A helical surface that mixes exposed hydrophobic side chains with charged and polar ones sets a binder two tasks: it must cover the nonpolar groups, and it must give the polar groups either partners or access to water. The site on this target, a response regulator receiver protein from Spirosoma, posed that problem. Nothing was measured experimentally; all structures and binding effects were computational predictions.

Target sequence: MSKATTRQKRKSNRLPILVIEDNADQWLIIRAVLNQCFPEVEPTWLNHTMQVRSYVDAQMRDNAKLPLLILMDLYLPTRSEGLDLLEFIKTHPTYRKMPVVVLSSSAAHEDMELAYGFSIASYIIKPGSFHDWLNCFYTFRRYWWDTVSLPLRYEA

Starting binder sequence: MISKISDSKQAQIFFNLRHVVVYLYENLGYEKEEAERRLEKLKEFFGEEGFKELIKYLYEIAEK

A model of the two together, with the target as the first chain:
Amino acid sequence: MSKATTRQKRKSNRLPILVIEDNADQWLIIRAVLNQCFPEVEPTWLNHTMQVRSYVDAQMRDNAKLPLLILMDLYLPTRSEGLDLLEFIKTHPTYRKMPVVVLSSSAAHEDMELAYGFSIASYIIKPGSFHDWLNCFYTFRRYWWDTVSLPLRYEA
Amino acid sequence: MISKISDSKQAQIFFNLRHVVVYLYENLGYEKEEAERRLEKLKEFFGEEGFKELIKYLYEIAEK
């Protein structure tokens, strides 16, 4: 699974984000649409809840730059594991401030209610077609680019 | 632009791009045969046109 670090791109100007997704097929879809729709970010893929906990510990130990946001599935692979991870993030002394966007196949109202109970930024339902994936992620970029960027930060 | 790409040549080009994406799966630690099965599932899910777009974008990532 994970290879020894390939950190030669540490000087990138791209904004780091975390992508937490246990399914490699879903990760490759997300990677493709992020590369096309939101090239300003550099995603780090974490595919297991224990890997996320270890990653956060290492980031704190190394005083690493925090990600812009966390994009995570609710089922990792179970809902219980996803909610436990969400609780970990939201009770962590540093990471609790990170915007969390849930990207899930579930449209169940209970799942959305449970997730929003942890003050996530938004809940996105995974689309059914590749075209809708692209539209979804263009909208995602516009929100984060427009919401985070003030007019004074754009070149005129 | 007079260059004509036949359906057969388009299929061969896409086939070659698909092999590069199998390499991405292998870099994630998957056996080649499992990667092929996963790609077939993605093709079934997205349909031919959506799958072609996915493969093209993944190829651009792998080319880096």
């Amino acid at each position: 699974m994970s290879k020894a670090t390939t950190r030669q791109k540490r000087k990138s100007n791209r904004l780091p984000i975390l992508v937490i997704e246990d399914n490699a097929d879903q990760w490759l879809i997300i990677r493709a649409v992020l590369n096309q729709c939101f090239p300003e970010v550099e995603p780090t893929w974490l595919n297991h809840t224990m890997q996320v906990r270890s990653y956060v510990d290492a980031q704190m130990r190394d005083n690493a730059k925090l990600p812009l946001l966390i994009l995570m599935d609710l089922y990792l692979p179970t809902r219980s594991e996803g909610l436990d991870l969400l609780e970990f993030i939201k009770t962590h002394p540093t990471y609790r401030k990170m915007p969390v966007v849930v990207l899930s196949s579930s449209a169940a109202h209970e799942d959305m209610e449970l997730a929003y109970g942890f003050s996530i930024a938004s809940y996105i339902i995974k689309p059914g077609s590749f075209h809708d994936w692209l539209n979804c992620f263009y909208t995602f970029r516009r929100y984060w680019w427009d919401t985070v960027s003030l007019p004074l930060r754009y070149e005129a | 632009m007079i260059s004509k790409i036949s359906d057969s040549k388009q299929a061969q080009i896409f086939f070659n791009l698909r092999h590069v994406v199998v390499y991405l799966y292998e870099n994630l630690g998957y056996e080649k045969e499992e990667a092929e099965r996963r790609l077939e599932k993605l093709k079934e899910f997205f349909g031919e046109e959506g799958f072609k777009e996915l493969i093209k974008y993944l190829y651009e990532i792998a080319e880096k």

The binder, a three-helix minibinder of 64 residues, served as the first template. Each step mutated the template, and only a variant predicted to be better replaced it.

Step 1 combined L28V and L54V, and predicted binding was severely impaired. Binder Leu28 had rested against target Leu28 and Trp45, and binder Leu54 against target Ile29 and Phe130. The variant could not be placed reliably on the target. Valine is one carbon shorter than leucine and less suited to a helix, so reach or helix stability may have suffered.

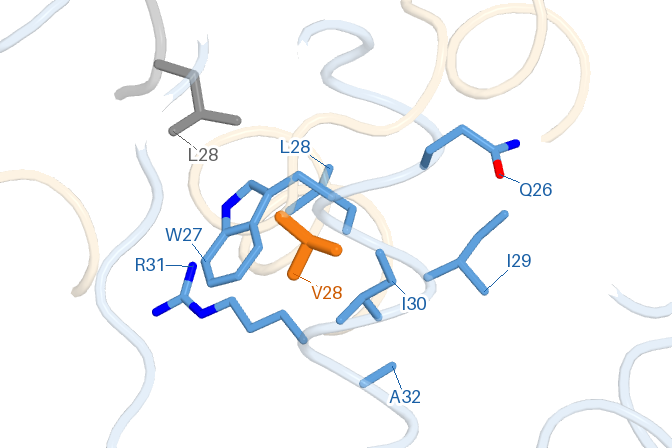
L28V overlaid on the template's pose near target Trp27 and Leu28, with the old side chain gray, the new one orange and target residues blue. Only one of the repeated predictions is pictured each time, with dashes for its possible hydrogen bonds; the text goes by what most predictions agree on, which may be fewer bonds.

In step 2, E60D with I61N was computed to be highly unfavorable for binding, leaving no dependable pose. Binder Glu60 had only grazed the target, whereas Ile61 had lain against target Arg31 and Asn35. Even polar residues offer carbon surfaces for packing, so losing the isoleucine was plausibly the larger cost.

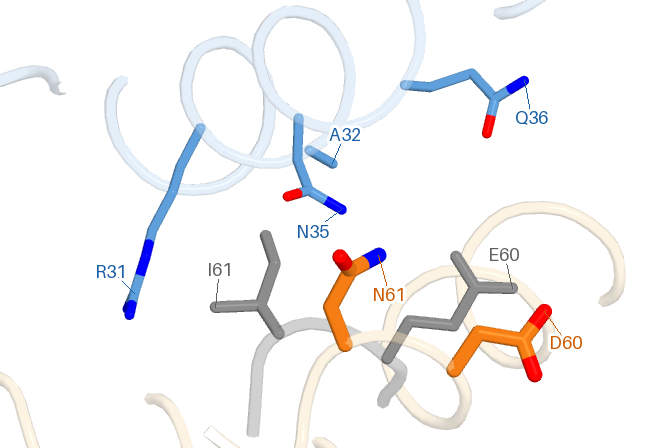
I61N and E60D overlaid near target Arg31, Asn35 and Gln36.

When Y25K and F46Y were modeled in step 3, the complex was greatly destabilized and its geometry became uncertain. Binder Tyr25 had hydrogen-bonded to target Asp25, and binder Phe46 had nestled among target Ile29, Ser129, Phe130 and Trp133. Lysine removed an aromatic ring and tyrosine added a hydroxyl to a largely nonpolar contact; either could have hurt.

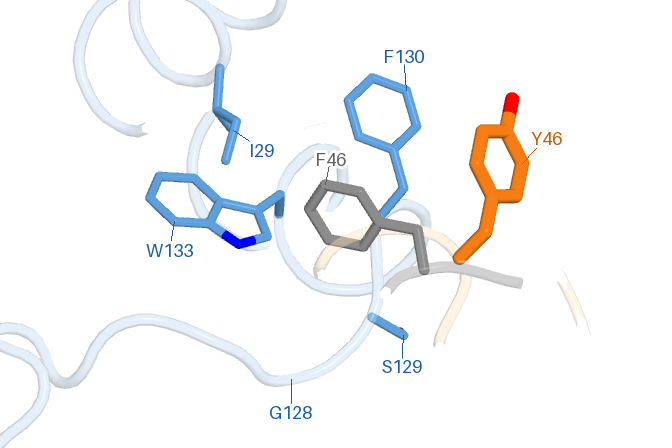
F46Y overlaid near target Ile29, Phe130 and Trp133.

Step 4 introduced Y57R and I61M, giving what was predicted to be a much weaker binder than the template, with no clear placement. Binder Tyr57 had covered target Gln36, Phe130 and Leu134. Arginine probably suited that mostly hydrophobic patch poorly, while flexible methionine may have packed less snugly than binder Ile61.

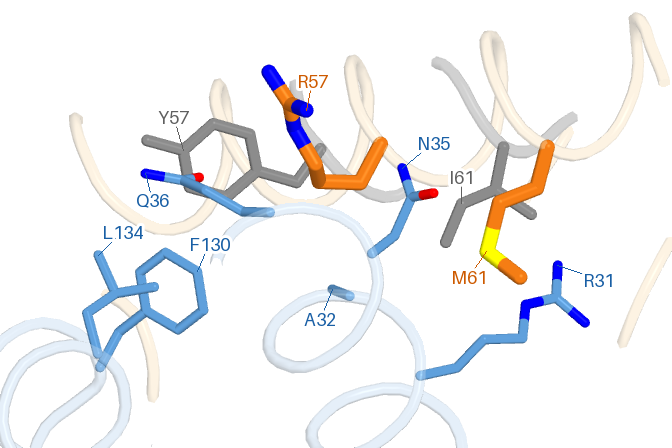
Y57R and I61M with target Asn35, Gln36, Phe130 and Leu134.

In step 5, the variant carrying Y23W and Y57I showed improved predicted binding. Binder Ile57 kept the contacts with target Gln36 and Phe130 and traded Leu134 for Ala32, suggesting that a compact hydrophobe fitted well against the target helix. Binder position 23 made no consistent contact before or after, although an indirect contribution remained possible. Elsewhere, binder Leu42 lost touch with target Asp25. Both mutations entered the template.

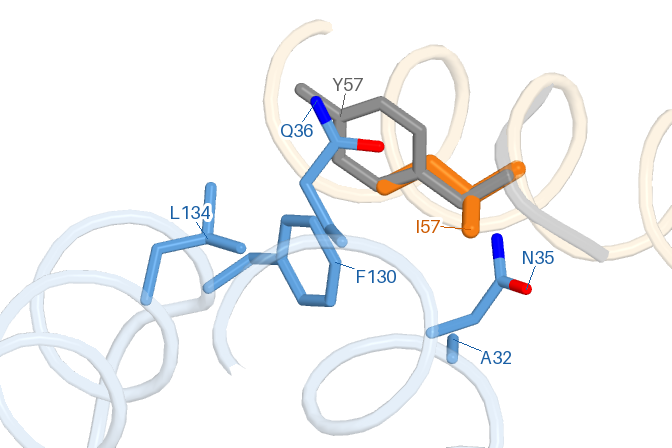
Y57I with target Ala32, Gln36, Phe130 and Leu134.

Step 6 paired L54M with I57M, which was predicted to be strongly unfavorable. Binder Met54 kept target Phe130 but lost Ile29, and binder Met57 shifted from target Ala32 to Leu134. Binder Leu42 regained target Asp25, to no apparent benefit. Both replacements were still hydrophobic, so side-chain shape seemed to matter here.

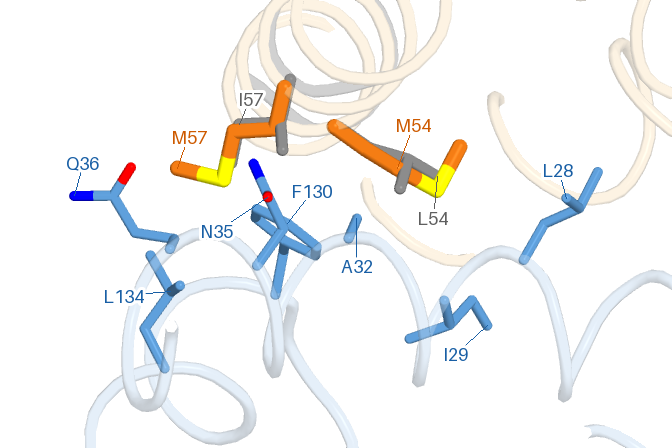
I57M and L54M with target Ile29, Ala32 and Phe130.

When Y30W and K64Q were modeled in step 7, the complex was stabilized. Binder Trp30 retained target Ala24 and also reached target Leu28, while Gln64 preserved the lysine's hydrogen bond to target Asn35. Binder Leu24 newly met target Leu28, and binder Tyr25 lost its contacts, hydrogen bond included. Broader nonpolar coverage may have outweighed that loss. Both mutations were carried forward.

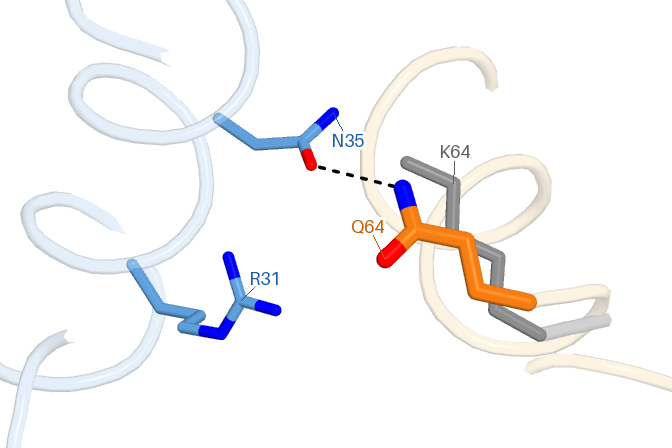
K64Q with target Arg31 and Asn35.

Step 8 made L42A, F45M, E53L and I61D, and the variant was expected to bind far more weakly than the template. The original side chains had touched target Ile29, Gly128, Phe130 and the Arg31/Asn35 pair, respectively. No trustworthy pose remained, so any pairing of the new aspartate with target Arg31 could not be assessed, and no single mutation could be blamed.

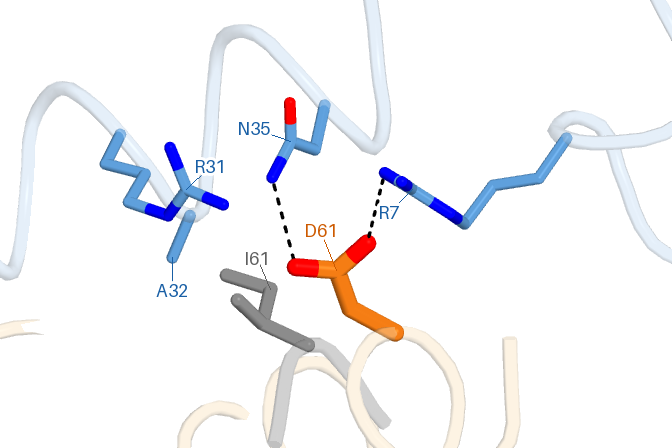
I61D with target Arg31, Ala32 and Asn35.

With K41R and F45K in step 9, predicted binding was essentially unchanged. Binder Arg41 formed a salt bridge with target Asp25, where lysine had made no lasting contact. Binder position 45 moved from target Gly128 to Ile29, and binder Leu42 picked up target Leu28. The new charge pair may have offset the loss of the aromatic ring. The template stayed as it was.

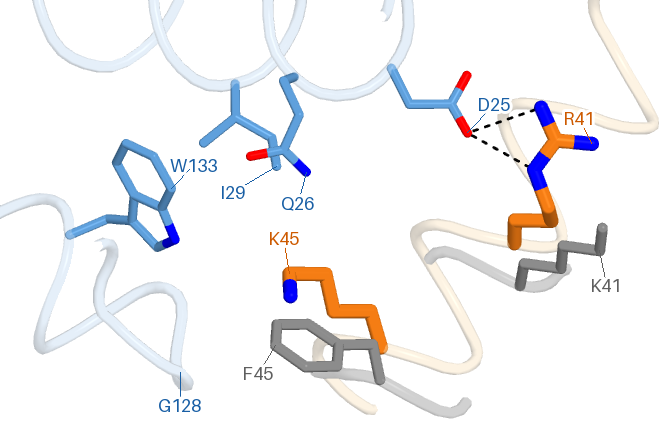
F45K and K41R with target Asp25, Ile29 and Gly128.

In step 10, the set R38I, F46L, G50V and L58A was computed to be very unfavorable, yielding no credible complex. It removed binder Arg38's salt bridge to target Asp25 and shrank both Phe46 and Leu58, the binder residue lying on target Ala32. Valine also added bulk where binder Gly50 had skimmed target Phe130. Lost charge, lost packing and crowding were all possible causes.

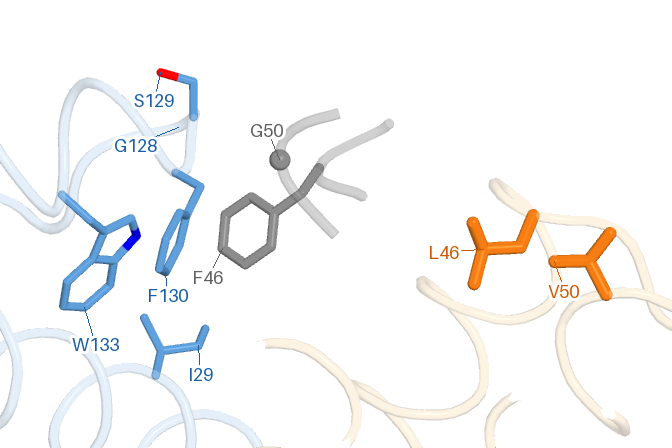
F46L and G50V overlaid near target Ile29, Phe130 and Trp133.

Modeling L24D, L42A, F46M and L58F in step 11 sharply destabilized the complex and left its arrangement unresolved. Binder Leu24, Leu42 and Leu58 had covered target Leu28, Ile29 and Ala32, a nonpolar stripe along one helix. A charge, a gap and a bulkier ring could each have disturbed that fit, as could losing the ring of binder Phe46.

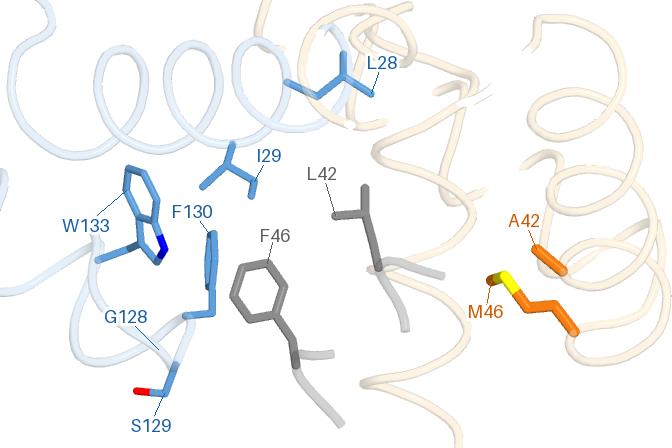
F46M and L42A overlaid near target Leu28, Ile29 and Trp133.

Step 12 tried R38N with E60Q, predicted to give a far weaker binder than the template, without a settled pose. Binder Glu60 had scarcely reached the target, so suspicion fell on losing Arg38: short, neutral asparagine cannot form a salt bridge with target Asp25.

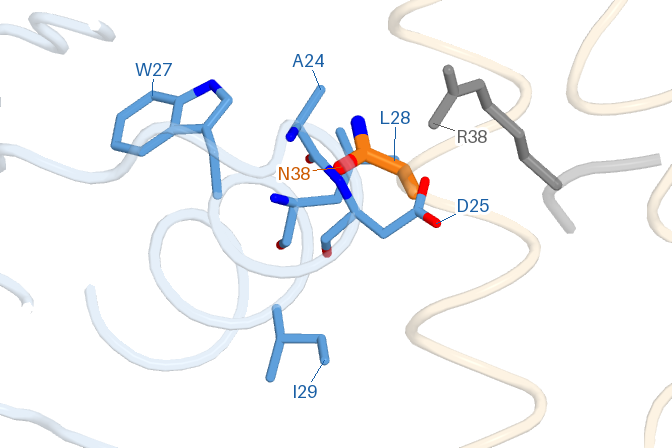
R38N overlaid near target Ala24 and Asp25.

For L24I with F46Y in step 13, predicted binding was impaired. Binder Ile24 still touched target Leu28, and Tyr46 kept the phenylalanine's partners while adding a hydrogen bond to target Trp133. Binder Leu54 gained target Ile29, but binder Trp30 lost target Leu28. These contacts did not clearly explain the decline, though a new hydrogen bond need not repay the cost of stripping water from a hydroxyl.

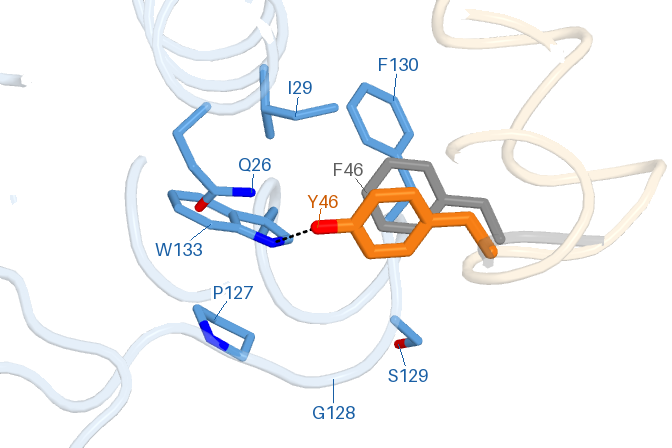
F46Y with target Ile29, Ser129, Phe130 and Trp133.

In step 14, F46W with I61V was predicted to be deeply unfavorable, and the binder found no convincing position. Tryptophan may have been too large for the niche beside target Ile29 and Trp133, or valine too short to maintain the packing against target Arg31 and Asn35.

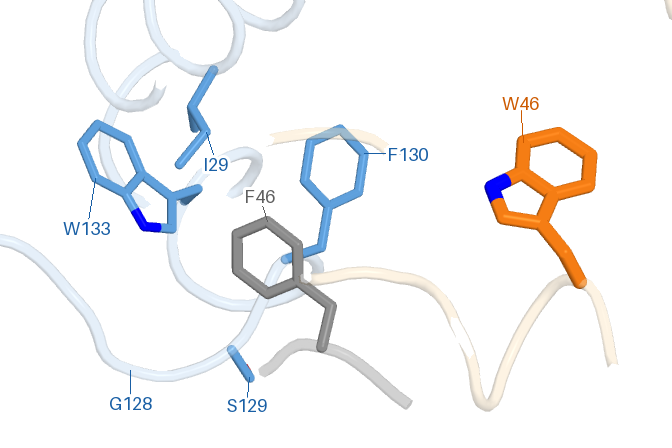
F46W overlaid near target Ile29, Phe130 and Trp133.

When N27E, L28Y, K41R and L42I were modeled in step 15, the complex was stabilized. Binder Tyr28 kept target Trp45 and exchanged target Leu28 for Trp27, with which it both packed and hydrogen-bonded. Binder Arg41 again formed a salt bridge with target Asp25, Ile42 moved from target Ile29 to Asp25 and Leu28, and binder position 27 still had no regular partner. Binder Trp30 also gained target Trp45, and binder Arg38 gained target Ala24. A larger aromatic cluster and a second charge pair plausibly helped, though neither was isolated. All four mutations joined the template.

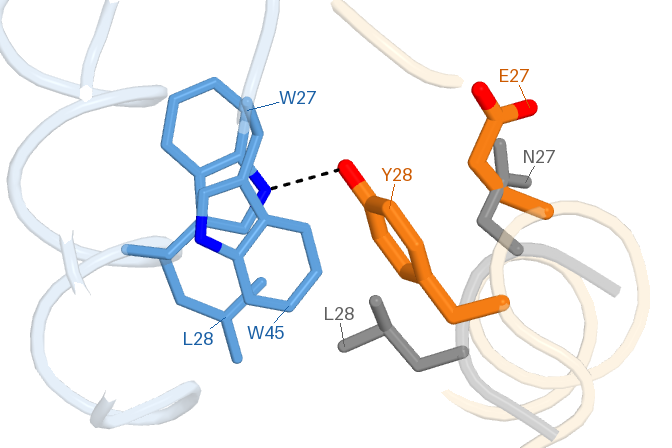
L28Y and N27E with target Trp27, Leu28 and Trp45.

Step 16 brought R41K, G50Y, E53D and L54A, and this variant was expected to bind much less well than the template. Its pose was indeterminate. Binder Glu53 and Leu54 had both leaned on target Phe130, so shortening them while enlarging Gly50 probably spoiled that fit. Lysine at binder position 41 had also failed to engage target Asp25 steadily in earlier templates.

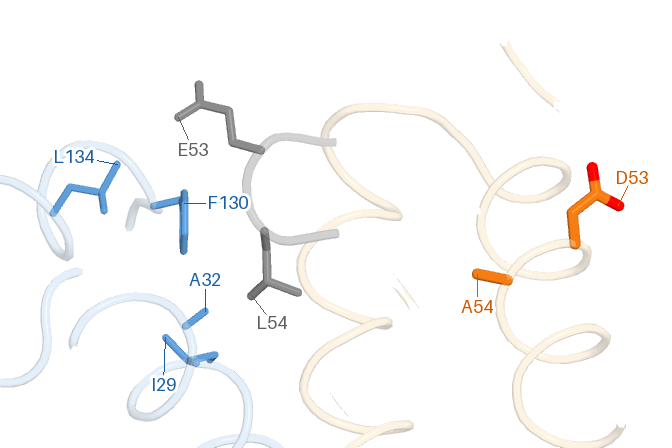
L54A and E53D overlaid near target Ile29 and Phe130.

With R38K, G50A, E53D and L58Q in step 17, computed binding was badly impaired and no reliable arrangement emerged. Lysine kept the charge facing target Asp25 but lacked arginine's broad hydrogen-bonding group, and glutamine made the side chain opposite target Ala32 polar. The two changes beside target Phe130 may also have contributed.

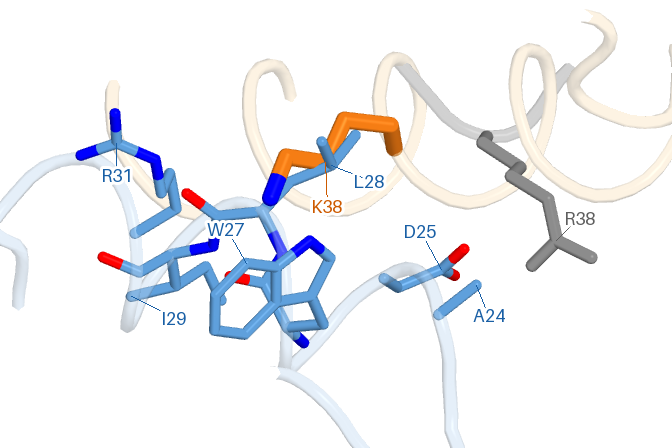
R38K overlaid near target Ala24 and Asp25.

In step 18, R38N with E60D was predicted to be unfavorable. Binder Asn38 still touched target Asp25 but lost the salt bridge and the contact with target Ala24, while Asp60 gave up a marginal contact with target Gln36. The penalty was milder than in step 12, perhaps because binder Arg41 now offered a second positive charge, although the templates and accompanying mutations differed in other ways too.

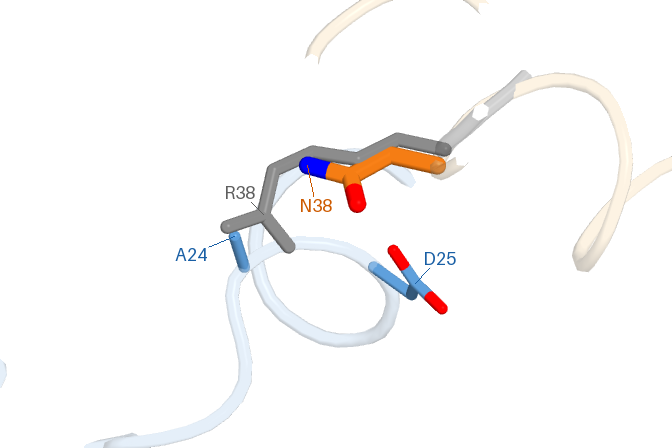
R38N with target Ala24 and Asp25.

The best design was the template from step 15, carrying Y23W, N27E, L28Y, Y30W, K41R, L42I, Y57I and K64Q. It was predicted to bind far better than the starting design, with a confidently modeled interface.

Final binder sequence: MISKISDSKQAQIFFNLRHVVVWLYEEYGWEKEEAERRLERIKEFFGEEGFKELIKILYEIAEQ

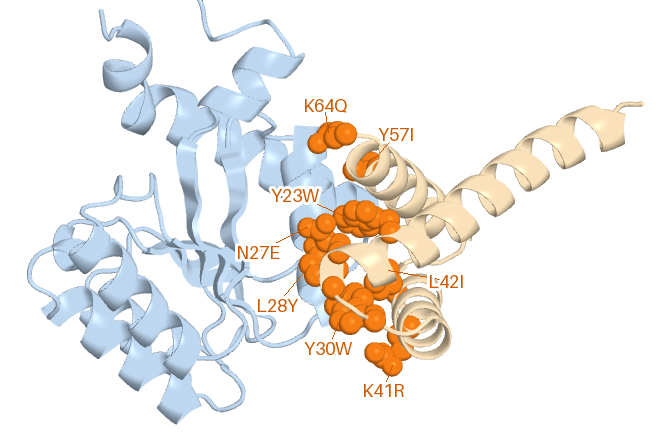
The whole final complex, with the target pale blue, the binder pale orange and side chains that differ from the start as orange spheres.

The predictions favored aromatic side chains at binder positions 28 and 30, together covering target Trp27, Leu28 and Trp45, and arginines at 38 and 41 paired with target Asp25. They favored phenylalanine at 46, among target Ile29, Phe130 and Trp133. Branched hydrophobes, namely binder Leu24, Ile42, Leu54, Ile57, Leu58 and Ile61, followed the target helix and the adjacent Phe130, while a polar side chain at 64 hydrogen-bonded to target Asn35.

The predictions disfavored variants that replaced binder Arg38, Phe46 or Ile61, or that made the branched hydrophobes shorter, polar or more flexible. Variants that enlarged binder Gly50 also fared poorly. Because every step changed several residues, these preferences were inferred from combinations, but together they pointed to closely fitted nonpolar packing, with positive charge directed at target Asp25.